Q: How can a nanobody grip a site where small hydrophobic patches lie among glutamates and an arginine? The target is a thiamine-binding protein from Oceanidesulfovibrio.

Target sequence: MSVILNISIFPLDKGENLGEYVARAMNVIKASGLPYVMGPMGTAIEGASVQEVLELAARCYAELEPDCERVYMMMNVDARKGRTEGLRTKVESVQAKMAGGTA

Starting nanobody: QVQLQESGGGTVQPGGSLKLSCSAAPEPHVIVWGMGWFRQAPGQEREFVAGIRLLLGTTYYADSVKGRFTISRDNAMNAVYLQMNSVKAEDTAVYYCAAAVTLRSRRSASDYAYWGQGTQVTVSS

The predicted pose of the binder on its target:
């Protein structure tokens, strides 16, 4: 079972000073021990269950809650039975089809 | 790093009750995602007893203790408890508190990176 969560989380009450808060959330993701890929629009994370990735998302919020009055969190979840290493294999599958389309 | 300190072990009669406690002292940037209790009787491998996810409170039990033992947490004190009721002679063991610093901690000892020193529970008449 492979569950991919894409998450973007940041406070709305801190104006232009978002970097420190995003970094705190990223440190939670790093500390989870789950594989992840940070991108400019969010972070993709792979877990073994929906419950697992949602617990990680909840912990990211809990990190910001004590000193943020309003937090915006966007999430997309893709759960697929029988998949392993989905963060890598999803990209490789598309890349292979791009190359194979010349046949 | 996580330092774990267990307490509450001792001798108890069959059918009696005992409560074990474990406090965790993680370093500032270490997250403890879950805690659990394992036990080891002489000549046997360490076996899972009970575990808890600290944020959401989800609990897990070995079949041999379901209905008799209850794991609970106090997140303000970074502590977990094992309430042992209706104890049996087969519950005699050294009980170890364990902490997981990755999200995937559940029932396997390999899921837990940090361990307490153990506390002896003896069930005898």
């Amino acid at each position: 079972m492979s569950v991919i969560l894409n998450i973007s989380i940041f406070p709305l009450d801190k104006g232009e000073n978002l970097g420190e808060y995003v970094a705190r959330a990223m440190n939670v993701i790093k500390a989870s021990g789950l594989p992840y890929v940070m991108g400019p629009m969010g972070t993709a994370i792979e877990g073994a269950s929906v419950q697992e990735v949602l617990e990680l998302a909840a912990r990211c919020y809990a990190e910001l809650e004590p000193d943020c009055e309003r937090v915006y969190m966007m999430m997309n979840v893709d759960a697929r039975k029988g998949r392993t290493e989905g963060l890598r294999t999803k990209v490789e599958s598309v890349q292979a089809k791009m190359a194979g389309g010349t046949a | 790093q996580v330092q774990l300190q267990e307490s509450g072990g001792g001798t108890v009669q069959p059918g009696g009750s005992l409560k074990l406690s474990c406090s965790a002292a993680p370093e500032p940037h270490v997250i403890v995602w879950g805690m659990g209790w394992f036990r080891q009787a002489p000549g046997q491998e360490r076996e899972f007893v009970a575990g808890i996810r600290l944020l959401l409170g989800t609990t897990y039990y070995a079949d041999s203790v379901k209905g008799r033992f209850t794991i609970s947490r106090d997140n303000a004190m970074n502590a977990v408890y094992l309430q042992m009721n209706s104890v049996k002679a087969e519950d005699t063991a050294v009980y170890y508190c364990a902490a997981a610093v990755t999200l995937r901690s559940r029932r396997s000892a390999s899921d837990y990176a940090y361990w307490g020193q153990g506390t002896q529970v003896t069930v005898s008449s």

A: It has to cover nonpolar surface while leaving charged groups with partners or water. Structures and outcomes here are all computed, with nothing measured in a lab. Numbering runs sequentially along each chain, and each variant is compared with the reference, the best design so far.

Q: What does p.Leu103Gln in CDR3 do?

A: The predicted effect is strongly negative. Leucine rests against target Ser32, Leu34, Glu52 and Glu55, with a backbone hydrogen bond to Ser32. The variant has no reliable placement, perhaps because an amide suits that niche poorly.

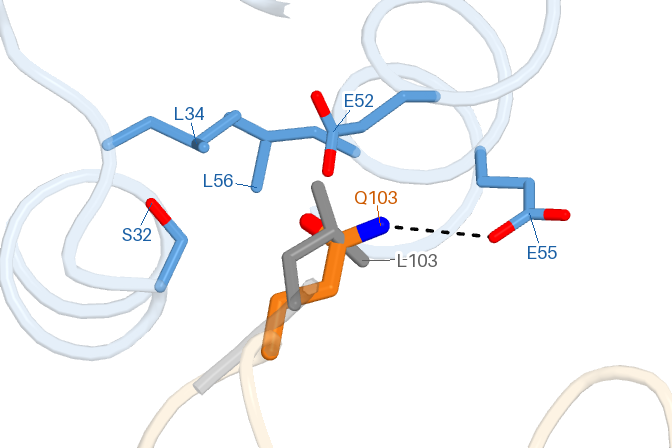
p.Leu103Gln near target Ser32, Leu34 and Glu55, with the old side chain gray, the new orange and target residues blue. Only one of the repeated predictions is pictured each time, with dashes for its possible hydrogen bonds; the discussion ignores those that don't recur across predictions.

Q: And p.Leu55Asn in CDR2?

A: Computed binding goes down. Leucine covers target Ala58 and Arg59, which asparagine may do less well, though its position is uncertain.

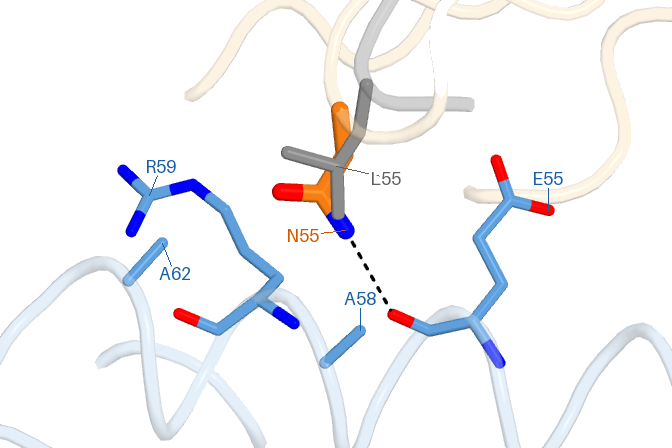
p.Leu55Asn near target Ala58 and Arg59.

Q: What about p.Ile31Glu/p.Leu56Lys, in CDR1 and CDR2?

A: The pair is heavily disfavored by the calculation. Binder Ile31 meets target Val28 and Ala31, and binder Leu56 meets target Glu55. With both made charged, no dependable pose emerges, and either could be responsible.

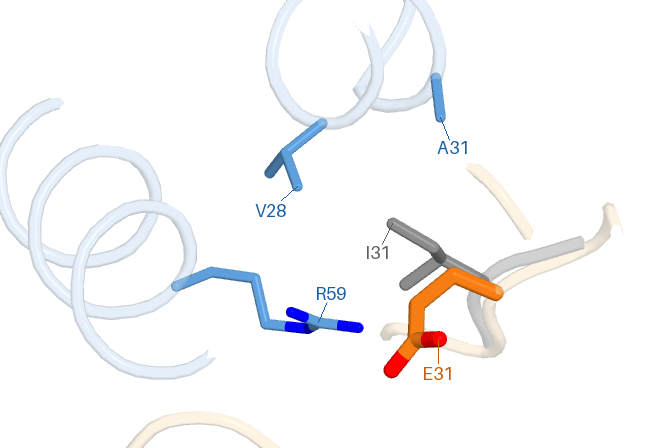
p.Ile31Glu, laid onto the reference pose, near target Val28 and Ala31.

Q: How does p.Arg104Gln in CDR3 fare?

A: It is predicted to bind much worse. Arginine lies against target Leu34 and forms a salt bridge with Glu52. Neutral glutamine cannot pair charges, which may explain why the pose becomes uncertain.

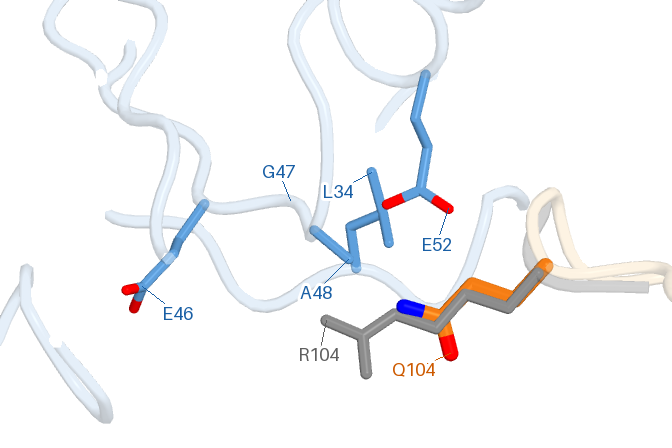
p.Arg104Gln near target Leu34 and Glu52.

Q: And p.Arg104Tyr?

A: Computed binding drops sharply, again without a trustworthy pose. Bulk apparently cannot replace arginine's charge beside target Glu52.

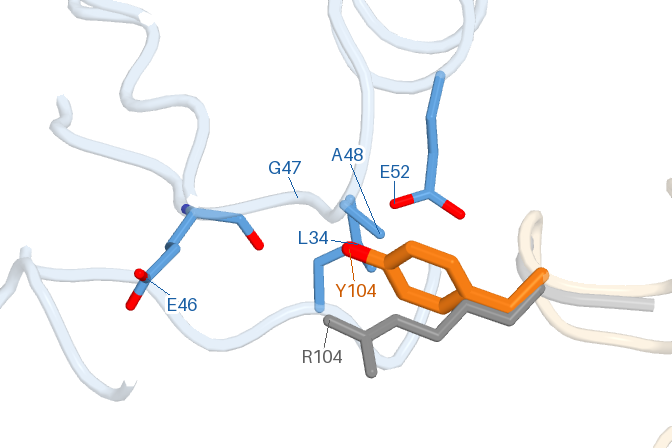
p.Arg104Tyr, laid onto the reference pose, near target Leu34 and Glu52.

Q: What of p.Arg106Pro, further along CDR3?

A: It is predicted to impair binding. Neither residue touches the target consistently, so contacts don't explain this. Proline may restrict the loop's shape.

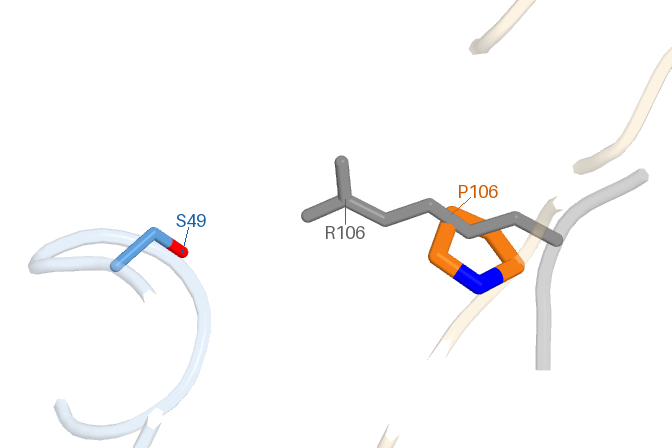
p.Arg106Pro with target Ser49.

Q: How about p.Arg53Lys/p.Leu103Val, in CDR2 and CDR3?

A: The calculation strongly disfavors it. Binder Arg53 forms a salt bridge with target Glu55, which binder Leu103 also touches. The shorter replacements may lack reach, but the pose is unresolved and their effects cannot be separated.

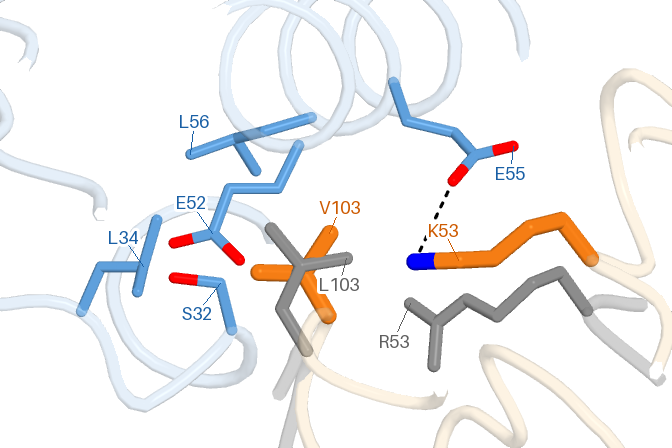
p.Arg53Lys/p.Leu103Val near target Ser32, Glu52 and Glu55.

Q: And p.Arg53Tyr?

A: It is predicted to bind better and becomes the reference. Tyrosine gives up the salt bridge, lies against target Glu52 and Glu55, and hydrogen-bonds to Glu52. The backbones of binder Leu54 and Leu55 gain hydrogen bonds to target Glu55, and binder Leu56 reaches target Leu54. This seating of CDR2 seems to outweigh CDR1's losses: Ile31's contact with target Val28 and Trp33's hydrogen bond to target Ala31.

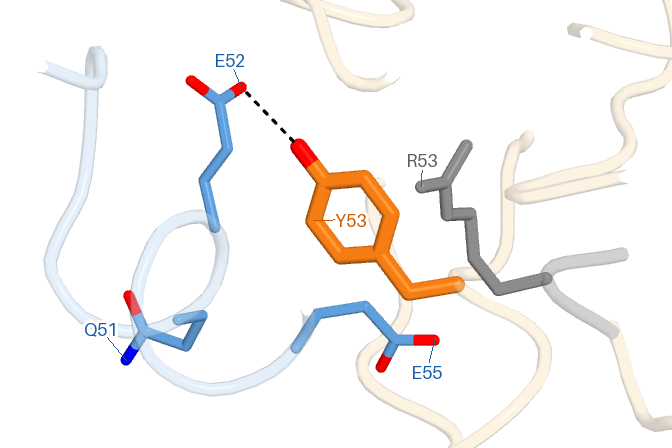
p.Arg53Tyr near target Glu52 and Glu55.

Q: What does p.Ile31Leu/p.Gly57Leu, in CDR1 and CDR2, do?

A: The predicted effect is negative. Ile31 now leans on target Arg59, whereas leucine only grazes target Ala31, although binder Val32 gains a backbone hydrogen bond to Arg59. Binder position 57 skims target Glu55 either way. Neither change can be singled out.

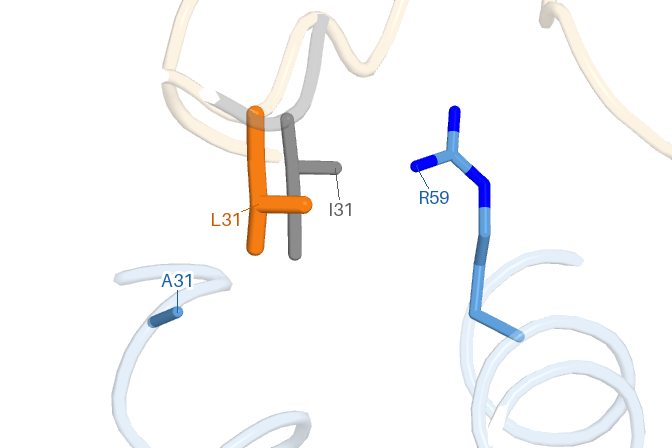
p.Ile31Leu near target Ala31 and Arg59.

Q: And p.Leu54Ser/p.Tyr60Gln, both in CDR2?

A: Computed binding falls steeply. Binder Leu54 bonds to target Glu55 through its backbone, and Tyr60 only brushes target Ser49 and Gln51. The variant cannot be placed reliably, and those contacts don't show why.

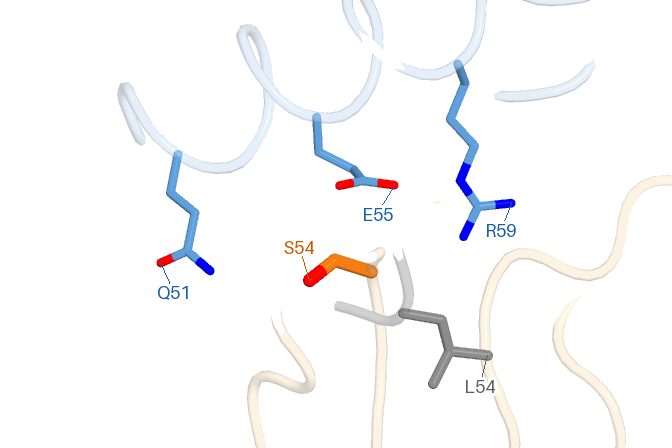
p.Leu54Ser near target Gln51, Glu55 and Arg59.

Q: What happens with p.Leu103His?

A: It is predicted to impair binding severely. Leucine's niche now includes target Leu56, and histidine yields no credible pose. As with glutamine, a more polar side chain seems unwelcome here.

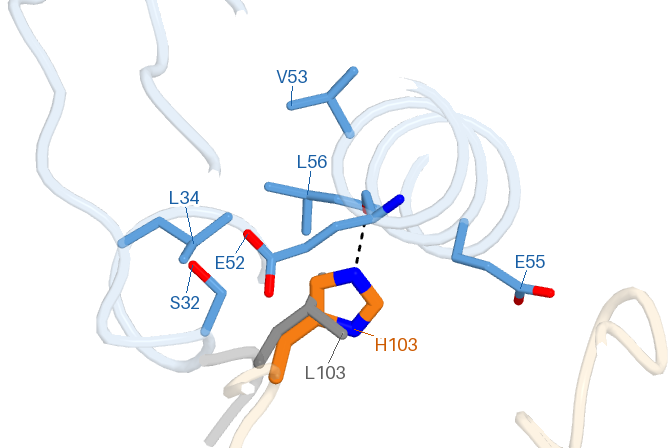
p.Leu103His near target Ser32, Leu34 and Leu56.

Q: How does p.Leu55Thr fare?

A: It is favored by the calculation and carried forward. Threonine keeps the backbone bond to target Glu55 and contact with Ala58 and Arg59, while adding a side-chain hydrogen bond to Glu55. Binder Tyr53 lets go of target Glu52. Unlike asparagine, tried before Tyr53 was present, threonine offers a methyl beside its polar group, which may suit this mixed surface.

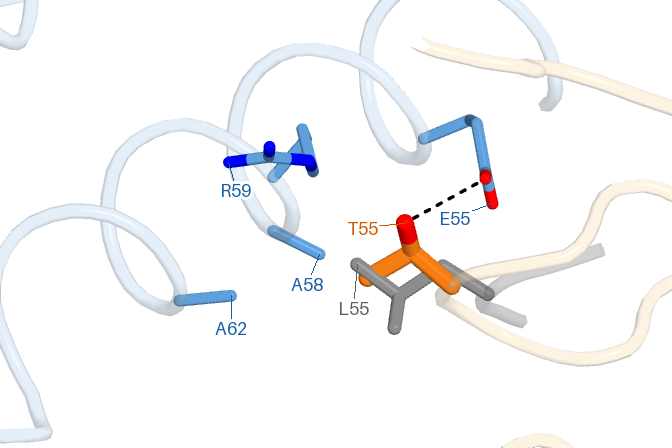
p.Leu55Thr near target Glu55, Ala58 and Arg59.

Q: And p.Ile31Val?

A: It is predicted to bind worse. The smaller valine hardly reaches target Arg59, where isoleucine rests. A new contact between binder Arg104 and target Gly33 apparently does not compensate.

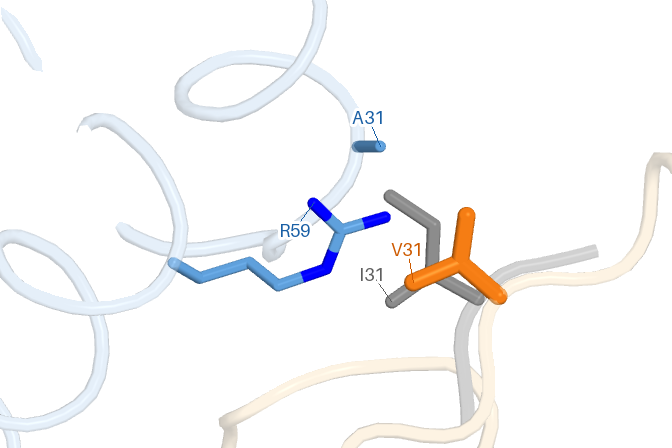
p.Ile31Val near target Ala31 and Arg59.

Q: What about the reversal, p.Tyr53Arg?

A: The predicted effect is large and negative. Tyrosine lies against target Glu55, while arginine forms salt bridges with Glu52 and Glu55. Yet the binder's Leu54 backbone and Thr55 side chain lose their bonds to Glu55, and binder Leu56 leaves target Leu54. That network seems to matter more than charge pairing.

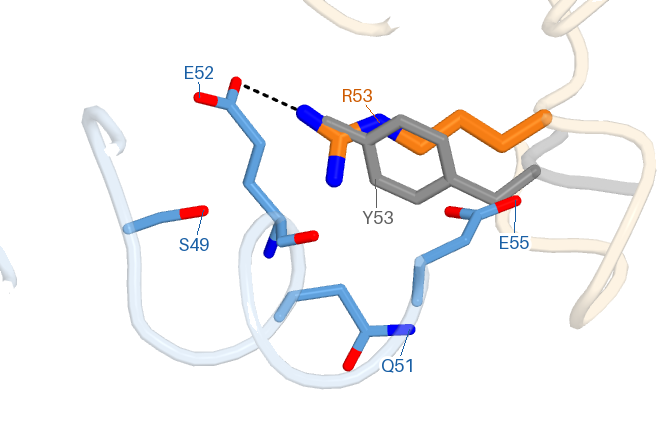
p.Tyr53Arg near target Glu52 and Glu55.

Q: And p.Tyr53Gly?

A: Computed binding goes far down. Glycine scarcely meets target Glu55, and the same neighboring contacts vanish, suggesting that the tyrosine ring helps position CDR2.

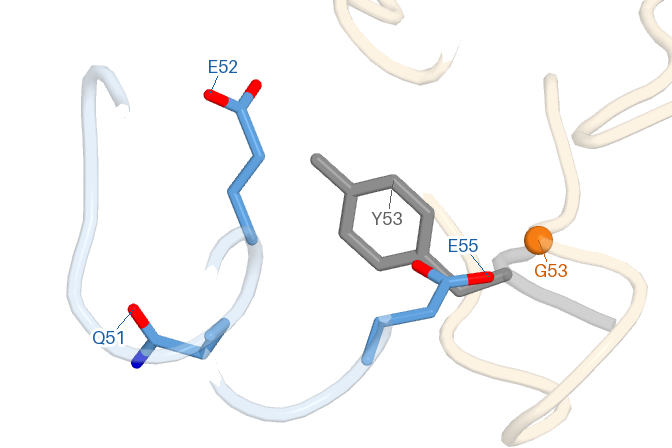
p.Tyr53Gly near target Gln51, Glu52 and Glu55.

Q: What does p.Gly34Ala/p.Thr102Lys, in CDR1 and CDR3, do?

A: The pair is predicted to improve binding and joins the reference. Binder position 34 has no lasting target contact before or after. Thr102 brushes target Ala31 and Ser32, and lysine merely extends that to Gly33. The contacts explain little, and neither change can take the credit alone.

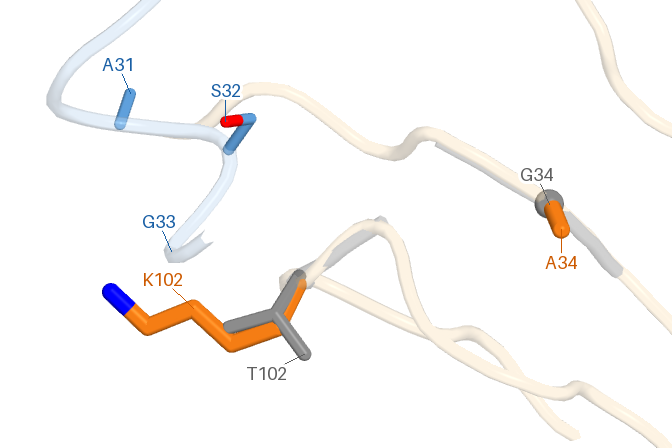
p.Gly34Ala/p.Thr102Lys with target Ala31, Ser32 and Gly33.

Q: And p.Trp33Phe/p.Thr59Ala, in CDR1 and CDR2?

A: Computed binding is about level, so the reference stays. Phenylalanine keeps tryptophan's contacts with target Val28, Ala31 and Ser32 but loses target Leu56 and Arg59. Binder position 59 makes no regular contact either way. Gains elsewhere may compensate: binder Thr55 settles against target Arg59, while Lys102 meets target Ser32 and hydrogen-bonds to the Ala31 backbone.

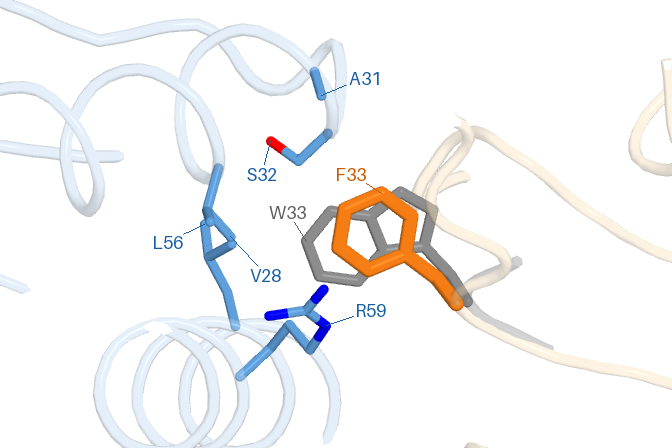
p.Trp33Phe near target Val28, Ala31, Leu56 and Arg59.

Q: Which design stands best overall?

A: The one carrying p.Gly34Ala/p.Arg53Tyr/p.Leu55Thr/p.Thr102Lys. It is predicted to bind far better than the start, with a confidently modelled interface.

Its sequence: QVQLQESGGGTVQPGGSLKLSCSAAPEPHVIVWAMGWFRQAPGQEREFVAGIYLTLGTTYYADSVKGRFTISRDNAMNAVYLQMNSVKAEDTAVYYCAAAVKLRSRRSASDYAYWGQGTQVTVSS

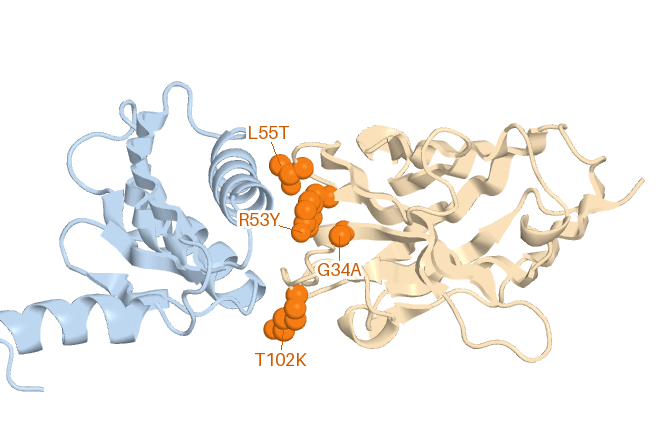
The final complex, with the target pale blue, the binder pale orange and side chains differing from the start as orange spheres.

Q: What does this target want from a binder?

A: The predictions favor a CDR2 gathered around target Glu55, with a tyrosine ring at binder position 53, backbone hydrogen bonds from 54 through 56, and threonine's hydroxyl at 55. They favor hydrophobic cover nearby: binder Leu103 against target Ser32, Leu34 and Leu56, binder Ile31 against target Val28 and Arg59, and an aromatic ring at binder position 33. Arginine is preferred at 104, although its starting salt bridge is not among the final interface's main contacts. Binder Ala34 and Lys102 are supported only as a pair.

The predictions argue against polar replacements at binder position 103, valine at 31, asparagine at 55, glutamine or tyrosine at 104, and proline at 106. At 53 they disfavor both glycine and arginine, even though arginine's charge complements the target's glutamates.